# Minibinder variants against a YopX domain-containing protein

The target was a YopX protein domain-containing protein from Flavobacteriia.

Target sequence: MQEARFRLRNDHHIVGYRRMHGQRAYFSKDGLWWNGDPLHGFWEDAWTGLKDRNNQYLYVQDIVEFEPTEGSGIRLGVLEQRGSDLGIRCMEEDILYPLNAFGFPLFHGRELRWISYLFLQDR

Starting binder sequence: MREKIEREVREAVEERFPDLSPEMREKIVEETTDLFAFIAAAVNLGGGEISKIRRRIRRLFTDEGVKEIRKYFGGSRSRRPLRYPAPRRRR

Folding the sequences together gives this model.
């Protein structure tokens, strides 16, 4: 069975996390202790399947540092996902760089560094 | 630069998918080339800078990547966006 992981939040704060294993849901307020009561957030940010160079789970709506091609320079971008397509929207140029092709990741997670959550910066 | 990307992609596709029809191989080449050509254009790579995107191309055509390509193009309905700019909300 494949696990799915989601960050649960309201507009500006994290409520907690939900992990699916088969048909069972597990909840955590901190992402570490999966023994909590069910939680509900207005938004659910899916885990992208990637962890950054510091082993941080990367969710949709996270802001990360990335380099589109070798030597192109470090950029900031927002992780976006539609179905199986994953991308980083560069904040400075408003360009969506694909992170995968045909469902396969083009970047290793160690090439990414988590910076912040988009929803805290937008307030 | 698109021509150089297409050559790299075609070489990989012909090596890794000799069992597919010529029509399917061409579809994979076209869609893959479009994606990497978009990335190259977005960062303004010149024709002499193919080495700066080659690692991304080669990563896709590893054993794991080939499996995902076969699943994607072997589905009952084949589709992909060439690129996917998300709509931006006005402020």
């Amino acid at each position: 069975m494949q696990e799915a992981r989601f960050r649960l939040r309201n507009d500006h704060h994290i409520v907690g996390y939900r992990r699916m294993h088969g048909q069972r849901a597990y909840f955590s307020k901190d992402g570490l202790w999966w023994n909590g009561d069910p939680l509900h957030g207005f938004w659910e940010d899916a885990w992208t399947g990637l962890k950054d160079r510091n082993n941080q789970y990367l969710y949709v709506q996270d802001i990360v540092e990335f380099e589109p091609t070798e030597g192109s320079g470090i950029r900031l971008g927002v992780l976006e996902q539609r179905g199986s397509d994953l991308g980083i929207r560069c904040m400075e140029e408003d360009i969506l760089y694909p992170l995968n092709a045909f469902g396969f990741p083009l970047f290793h997670g160690r090439e990414l560094r988590w910076i912040s959550y988009l929803f805290l910066q937008d307030r | 630069m698109r021509e150089k990307i297409e050559r790299e992609v075609r070489e990989a596709v012909e090596e890794r998918f000799p069992d597919l029809s010529p029509e399917m191989r061409e579809k994979i080449v076209e869609e893959t080339t479009d994606l990497f050509a978009f990335i190259a254009a977005a960062v303004n790579l010149g024709g002499g800078e193919i080495s700066k995107i080659r690692r991304r191309i080669r990563r896709l055509f590893t054993d794991e990547g080939v499996k995902e390509i076969r699943k994607y193009f072997g589905g009952s309905r084949s589709r992909r966006p060439l690129r996917y700019p998300a709509p931006r909300r006005r402020r």

Every structure and binding outcome reported here was computed rather than measured.

## 1. F38Y and L60H

Binder F38, in helix 2, packed against target I95 and P98, and binder L60, in helix 3, against target A101, F102 and F104. With F38Y and L60H, predicted affinity came out far behind that of the incumbent (the best design so far, here the starting binder). The pose shifted. Y38 hydrogen-bonded to the target L96 backbone, while H60 retained only F102. Polar histidine may have suited this hydrophobic loop poorly.

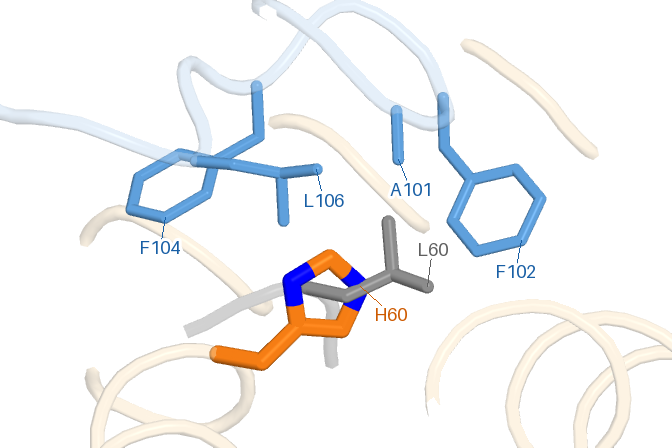
L60H beside target A101, F102, F104 and L106, with the old side chain gray, the new one orange and target residues blue. Each close-up shows one of several predicted models, with close polar atoms joined by dashes; the text goes by what most predictions agree on, which may be fewer bonds.

## 2. A42S, K52A and R55K

Binder A42 rested on target I95 and Y97 from helix 2. In helix 3, K52 shared a backbone hydrogen bond with target E70, which R55 grazed. The computed verdict on A42S, K52A and R55K was detrimental. S42 kept its partners and K55 formed a salt bridge with target E111, but the backbone bond disappeared, as did binder R88's salt bridge to target D94. These losses may have outweighed the new charge pair.

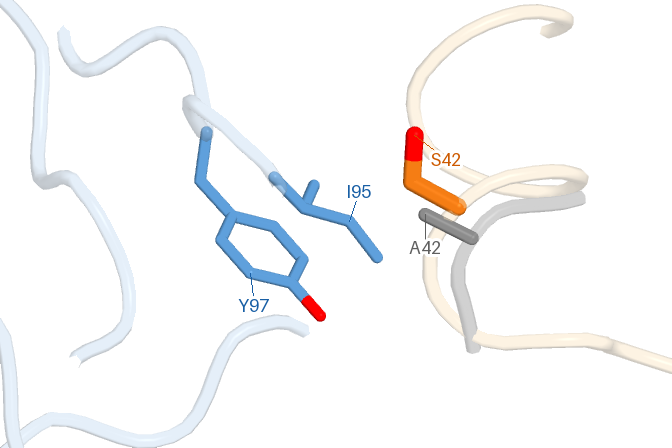
A42S beside target I95 and Y97.

## 3. V43A and L60H

Binder V43, in helix 2, contacted target P68, S72 and Y97, while L60 lay against target A101, F102 and F104. V43A with L60H was predicted to be a large loss for binding. A43 made only glancing contacts, and H60 again lost target F104. Two large losses sharing L60H implicated the histidine, although neither isolated it.

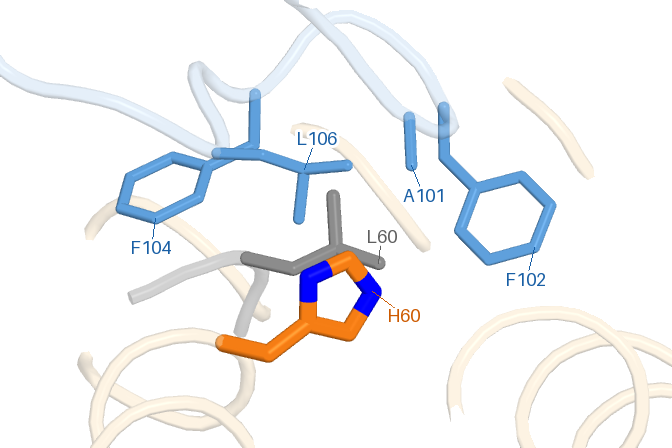
L60H beside target A101, F102, F104 and L106.

## 4. L45A and P81A

Both replacements fell in binder loops, where L45 brushed target T69 and P81 had no steady partner. With L45A and P81A, affinity was expected to decrease. A45 skimmed target E93, and packing lapsed at binder T32, F38 and L60. The edited residues' own contacts did not explain the result.

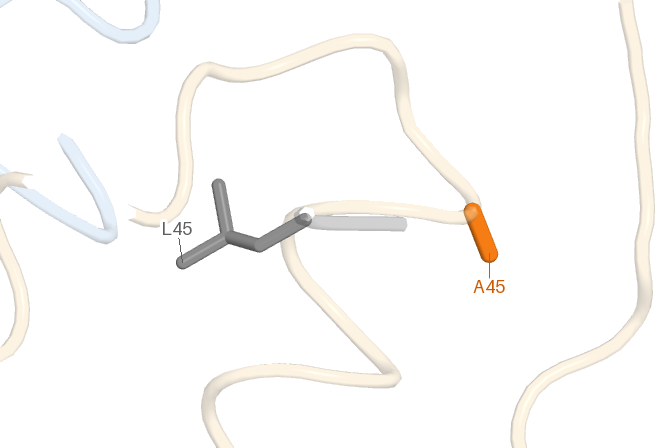
L45A, with the old binder laid onto the new pose and no target residue near enough to draw.

## 5. R55M and R56F

Binder R55 grazed target E70. Its helix 3 neighbor R56 hydrogen-bonded to the backbone of target E67, P68 and L106, packed against F107 and formed a salt bridge with E111. Carrying R55M and R56F, the modelled complex appeared less stable than the incumbent's. In a shifted pose, M55 met target T69 and F56 met Y97, P98, L106 and F107. Binder R59 took over the bonds to target E67 and P68, but aromatic packing apparently could not replace arginine's full polar network.

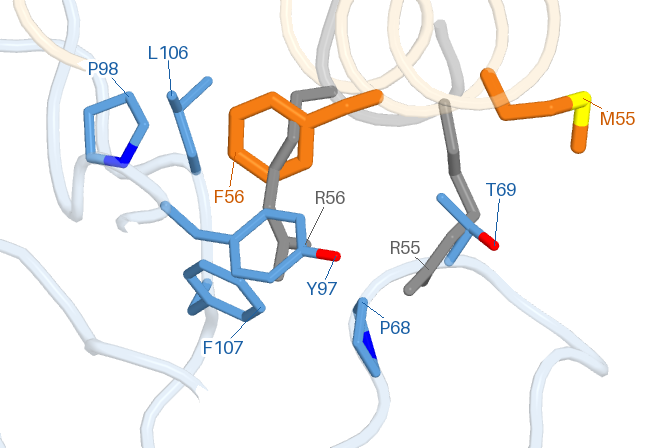
R56F and R55M beside target P68, T69, Y97, P98, L106 and F107, with the old binder laid onto the new pose.

## 6. E11R and V43A

Binder E11, in helix 1, had no steady target contact, whereas V43 sat against target P68, S72 and Y97. The predicted affinity of the E11R/V43A variant came out ahead, and it became the incumbent. R11 also lacked a partner and A43 touched the target only lightly, but binder A42 gained a backbone hydrogen bond to target Y97, and L45 settled on target T69. The smaller side chain may have let helix 2 seat better, though a contribution from R11 could not be excluded.

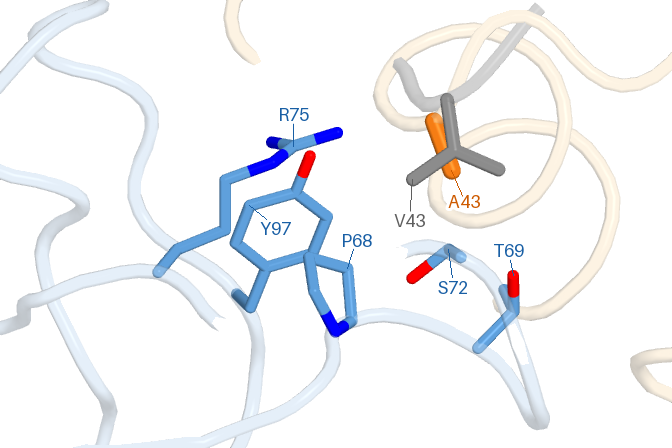
V43A beside target P68, T69, S72, R75 and Y97.

## 7. T32V and I69L

Binder T32, in helix 2, and I69, in helix 4, both packed against target F102. T32V with I69L was computed to be inconsequential, and the incumbent stood. Both new side chains kept that contact, while gains and losses occurred elsewhere. Similarly sized aliphatic groups probably served the aromatic ring equally well.

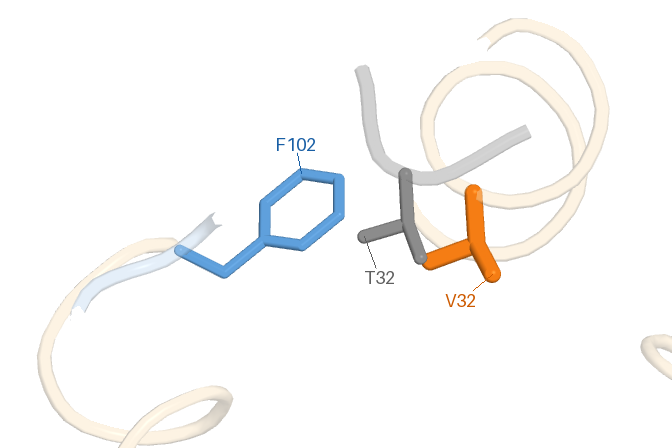
T32V beside target F102.

## 8. L45P, S51E and Y72M

Binder L45 lay on target T69, S51 in helix 3 skimmed target E70, and Y72 in helix 4 contacted target F102. L45P, S51E and Y72M together amounted to a predicted loss for binding. P45 lost contact and E51 remained marginal. M72 still reached target F102, but binder E31 and T32 no longer did. Looser packing around that ring, or the acid placed near target E70, may have been responsible.

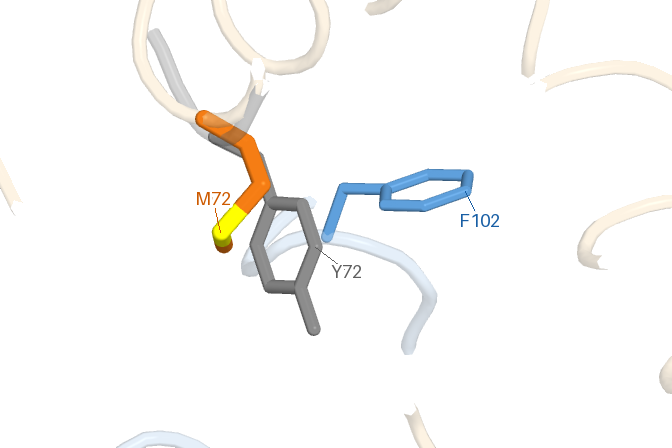
Y72M beside target F102.

## 9. R55E, E68A and I69L

In the incumbent, binder R55 formed a salt bridge with target E70, while E68 and I69 in helix 4 packed against target F104 and F102, respectively. With R55E, E68A and I69L, affinity was expected to increase, and this variant became the incumbent. E55 gave up the salt bridge, A68 and L69 kept their partners, and binder K52 gained contacts with target T69 and G71. Removing a charge beside hydrophobic F104 may have helped. I69L had brought no predicted gain alongside T32V, which pointed toward the other replacements without separating them.

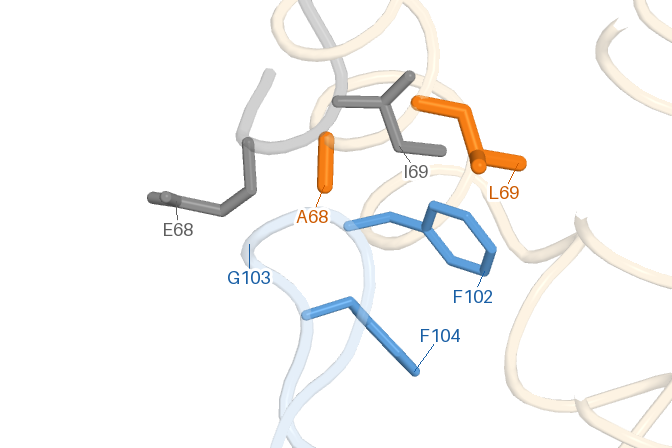
E68A and I69L beside target F102, G103 and F104.

## 10. T32V, F38Y and P87V

Binder T32 contacted target F102, F38 now only brushed target I95, L96 and P98, and loop residue P87 rested on target I95. Carrying T32V, F38Y and P87V, the modelled complex appeared about as stable as the incumbent's, so none was adopted. V32 kept its partner. Y38 packed more closely and hydrogen-bonded to the target L96 backbone, but V87 and binder A42 loosened from target I95, possibly cancelling the benefit.

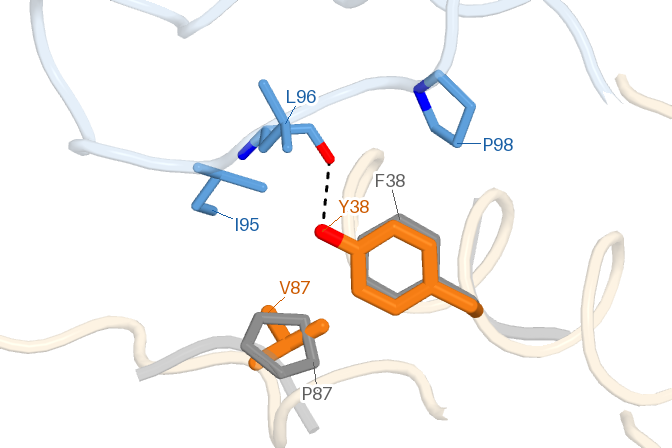
F38Y and P87V beside target I95, L96 and P98.

## 11. K52E, R56A and R89I

Binder K52 engaged target T69 and G71, R56 maintained its polar network, and loop residue R89 grazed target E93. The predicted affinity of the K52E/R56A/R89I variant came out far behind, and no reliable pose emerged. Losing the R56 network was a likely cause, although all three replacements removed positive charge near target acids.

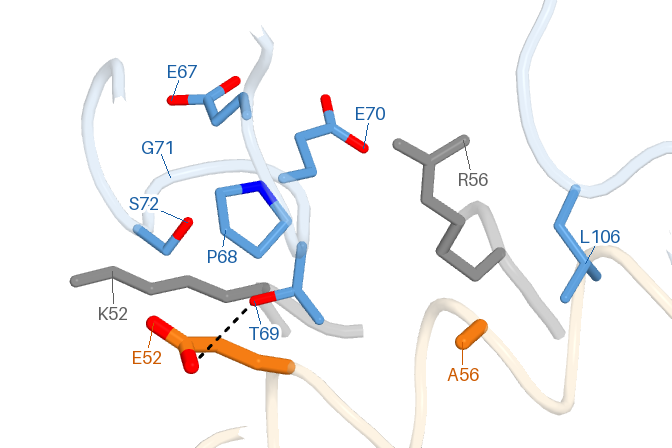
R56A and K52E beside target E67, P68, T69, E70, G71, S72 and L106.

## 12. A42Y, A43V and L45V

Binder A42 packed against target I95 and Y97, with a backbone hydrogen bond to the latter. A43 touched target P68, and L45 skimmed target T69 and S72. The computed verdict on A42Y, A43V and L45V was detrimental. Y42 kept the packing but lost the bond, V43 additionally reached target S72, and V45 lost contact. Added bulk plausibly held this end of helix 2 away from the target strand.

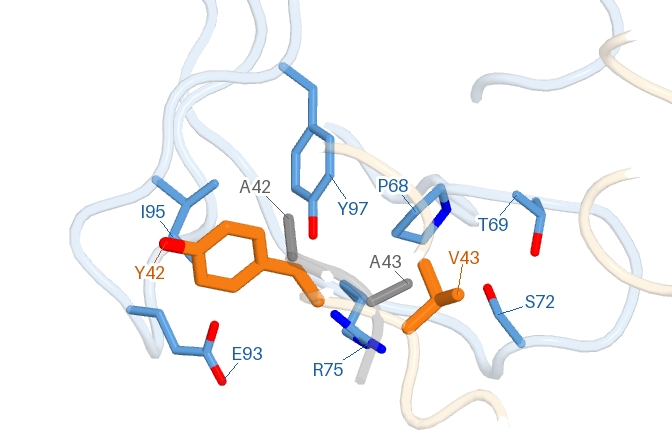
A42Y and A43V beside target P68, T69, S72, R75, E93, I95 and Y97.

## 13. E31L, T32M and E64I

Binder E31 and T32, in helix 2, flanked target F102, and E64, in helix 4, lay against target F104. E31L, T32M and E64I were predicted to be a large loss for binding. The variant could not be placed on the target with confidence. Methionine may have crowded F102, but without a pose the cause remained unresolved.

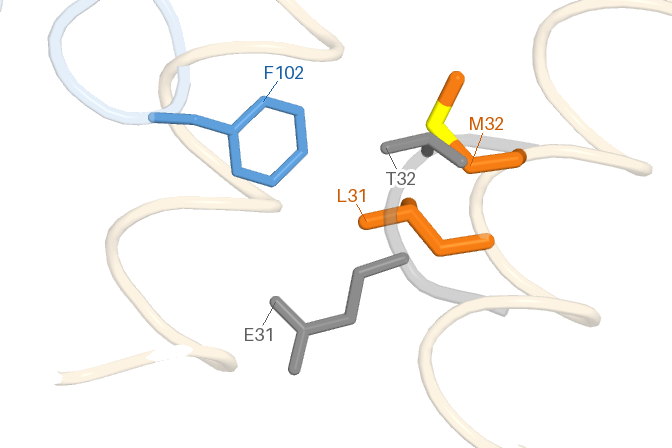
T32M and E31L beside target F102, with the variant laid onto the earlier design's pose.

## 14. I39K, A42K and R59K

Binder I39, in helix 2, brushed target P68, T69 and Y97, and A42 sat on target I95 and Y97. R59, in helix 3, packed against target F104 and H108 and paired with E111. With I39K, A42K and R59K, affinity was expected to decrease sharply. No dependable binding mode was found. Lysines at 39 and 42 would probably have buried charge against a largely nonpolar strand, and R59K may have added to the cost.

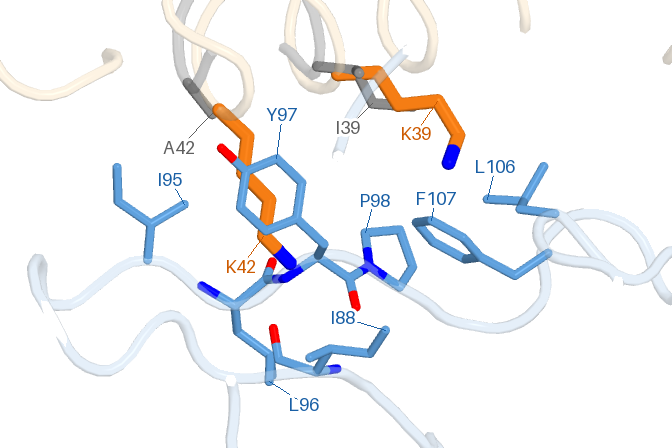
A42K and I39K beside target I88, I95, L96, Y97, P98, L106 and F107, with the variant laid onto the earlier design's pose.

## 15. F38Y and T62N

Binder F38 lightly touched target I95, L96 and P98, and loop residue T62 had no steady partner. Carrying F38Y and T62N, the modelled complex appeared about as stable as the incumbent's, which was retained. Y38 again bonded to the target L96 backbone, N62 grazed target F104, and binder A42 and A43 lost some packing. Tyrosine thus seemed tolerated, strengthening the case against L60H in variant 1.

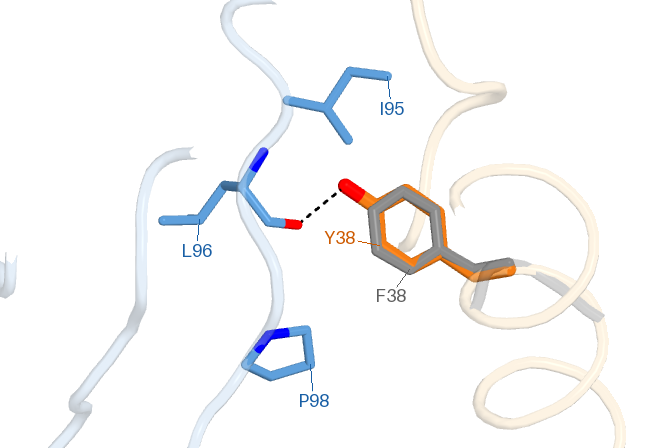
F38Y beside target I95, L96 and P98.

## 16. E64D, L69M and Y72I

In binder helix 4, E64 contacted target F104, while L69 and Y72 contacted target F102. The predicted affinity of the E64D/L69M/Y72I variant came out far behind. All three positions kept their partners, but binder E31 and T32 lost target F102, as they had in the Y72M variant. The tyrosine ring may have helped organize the pocket around F102.

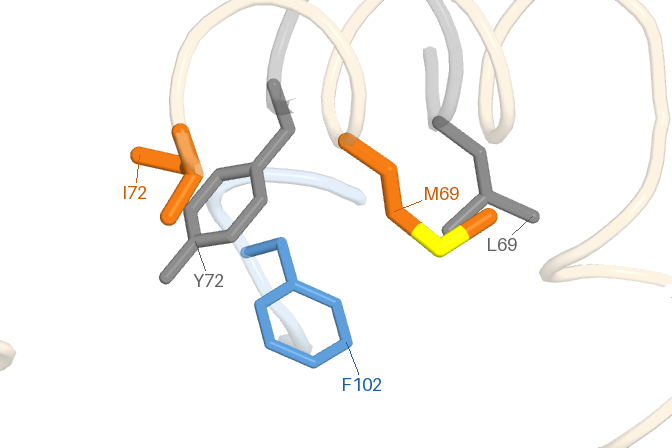
L69M and Y72I beside target F102.

## 17. T32V and E64D

Binder T32 and E64 packed against target F102 and F104, respectively. T32V with E64D was computed to be inconsequential and was not kept. V32 held its contact, while the shorter D64 only skimmed F104. This tolerance suggested that the preceding loss arose mainly from L69M, Y72I or both.

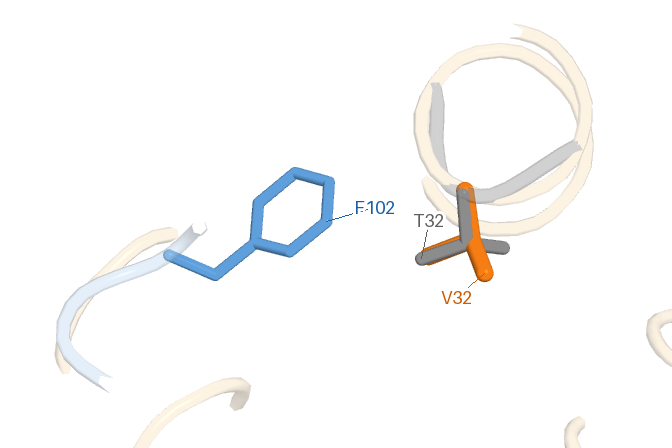
T32V beside target F102.

## 18. E31D, L35M and E55R

Binder E31 contacted target F102, L35 in helix 2 lay on target A101 and L106, and E55 grazed target E70. E31D, L35M and E55R made for a predicted loss for binding. D31 kept its partner, M35 added target F102, and R55 restored the salt bridge to target E70, while binder A43 lost target P68. The mostly richer contacts did not explain the outcome.

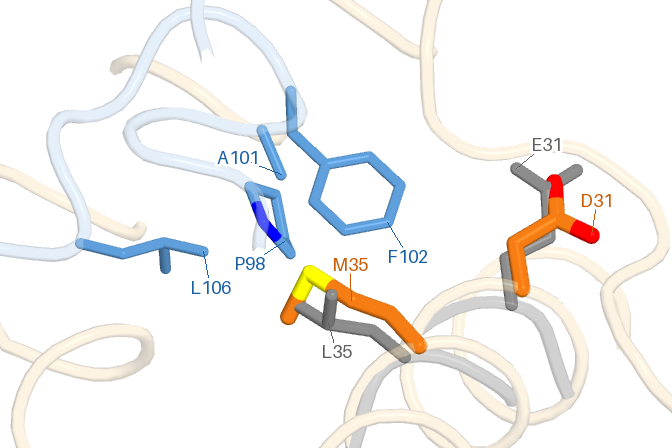
L35M and E31D beside target P98, A101, F102 and L106.

## Final design and target preferences

The best design was variant 9, carrying E11R, V43A, R55E, E68A and I69L. It was predicted to bind far better than the starting binder, with a confidently modelled interface.

Final binder sequence: MREKIEREVRRAVEERFPDLSPEMREKIVEETTDLFAFIAAAANLGGGEISKIRERIRRLFTDEGVKALRKYFGGSRSRRPLRYPAPRRRR

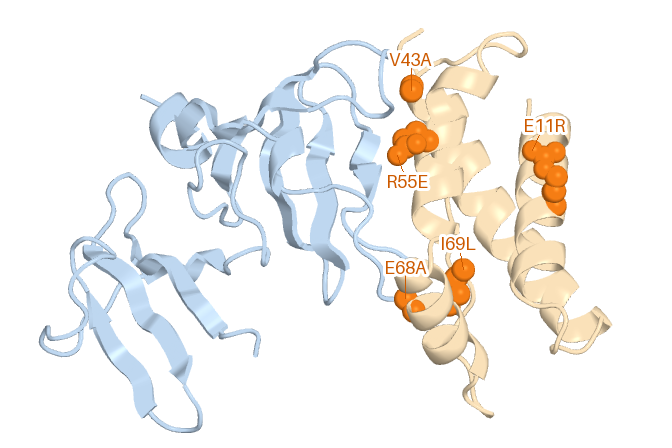
The final complex, with the target pale blue, the binder pale orange and side chains differing from the start as orange spheres.

Because replacements were always combined, preferences at single positions remained inferences. The predictions favored a close-fitting, largely nonpolar pocket around target F102 and F104, with leucine at binder 60, tyrosine at 72, threonine or valine at 32, and leucine or isoleucine at 69. Binder E31 and F73 also lined this site, L35 covered target A101 and L106, and alanine sufficed at 68.

They also favored arginine at binder 56, bonding to the backbone of target E67, P68 and L106 and pairing with E111, supported by R59. Alanines at binder 42 and 43 suited the approach to target I95, Y97 and P68, while position 38 accepted phenylalanine or tyrosine. A salt bridge from binder 55 to target E70 was dispensable.

The predictions argued against histidine at binder 60, removal of R56 or Y72, lysines at 39 and 42, and added bulk at 32, 42 or 43.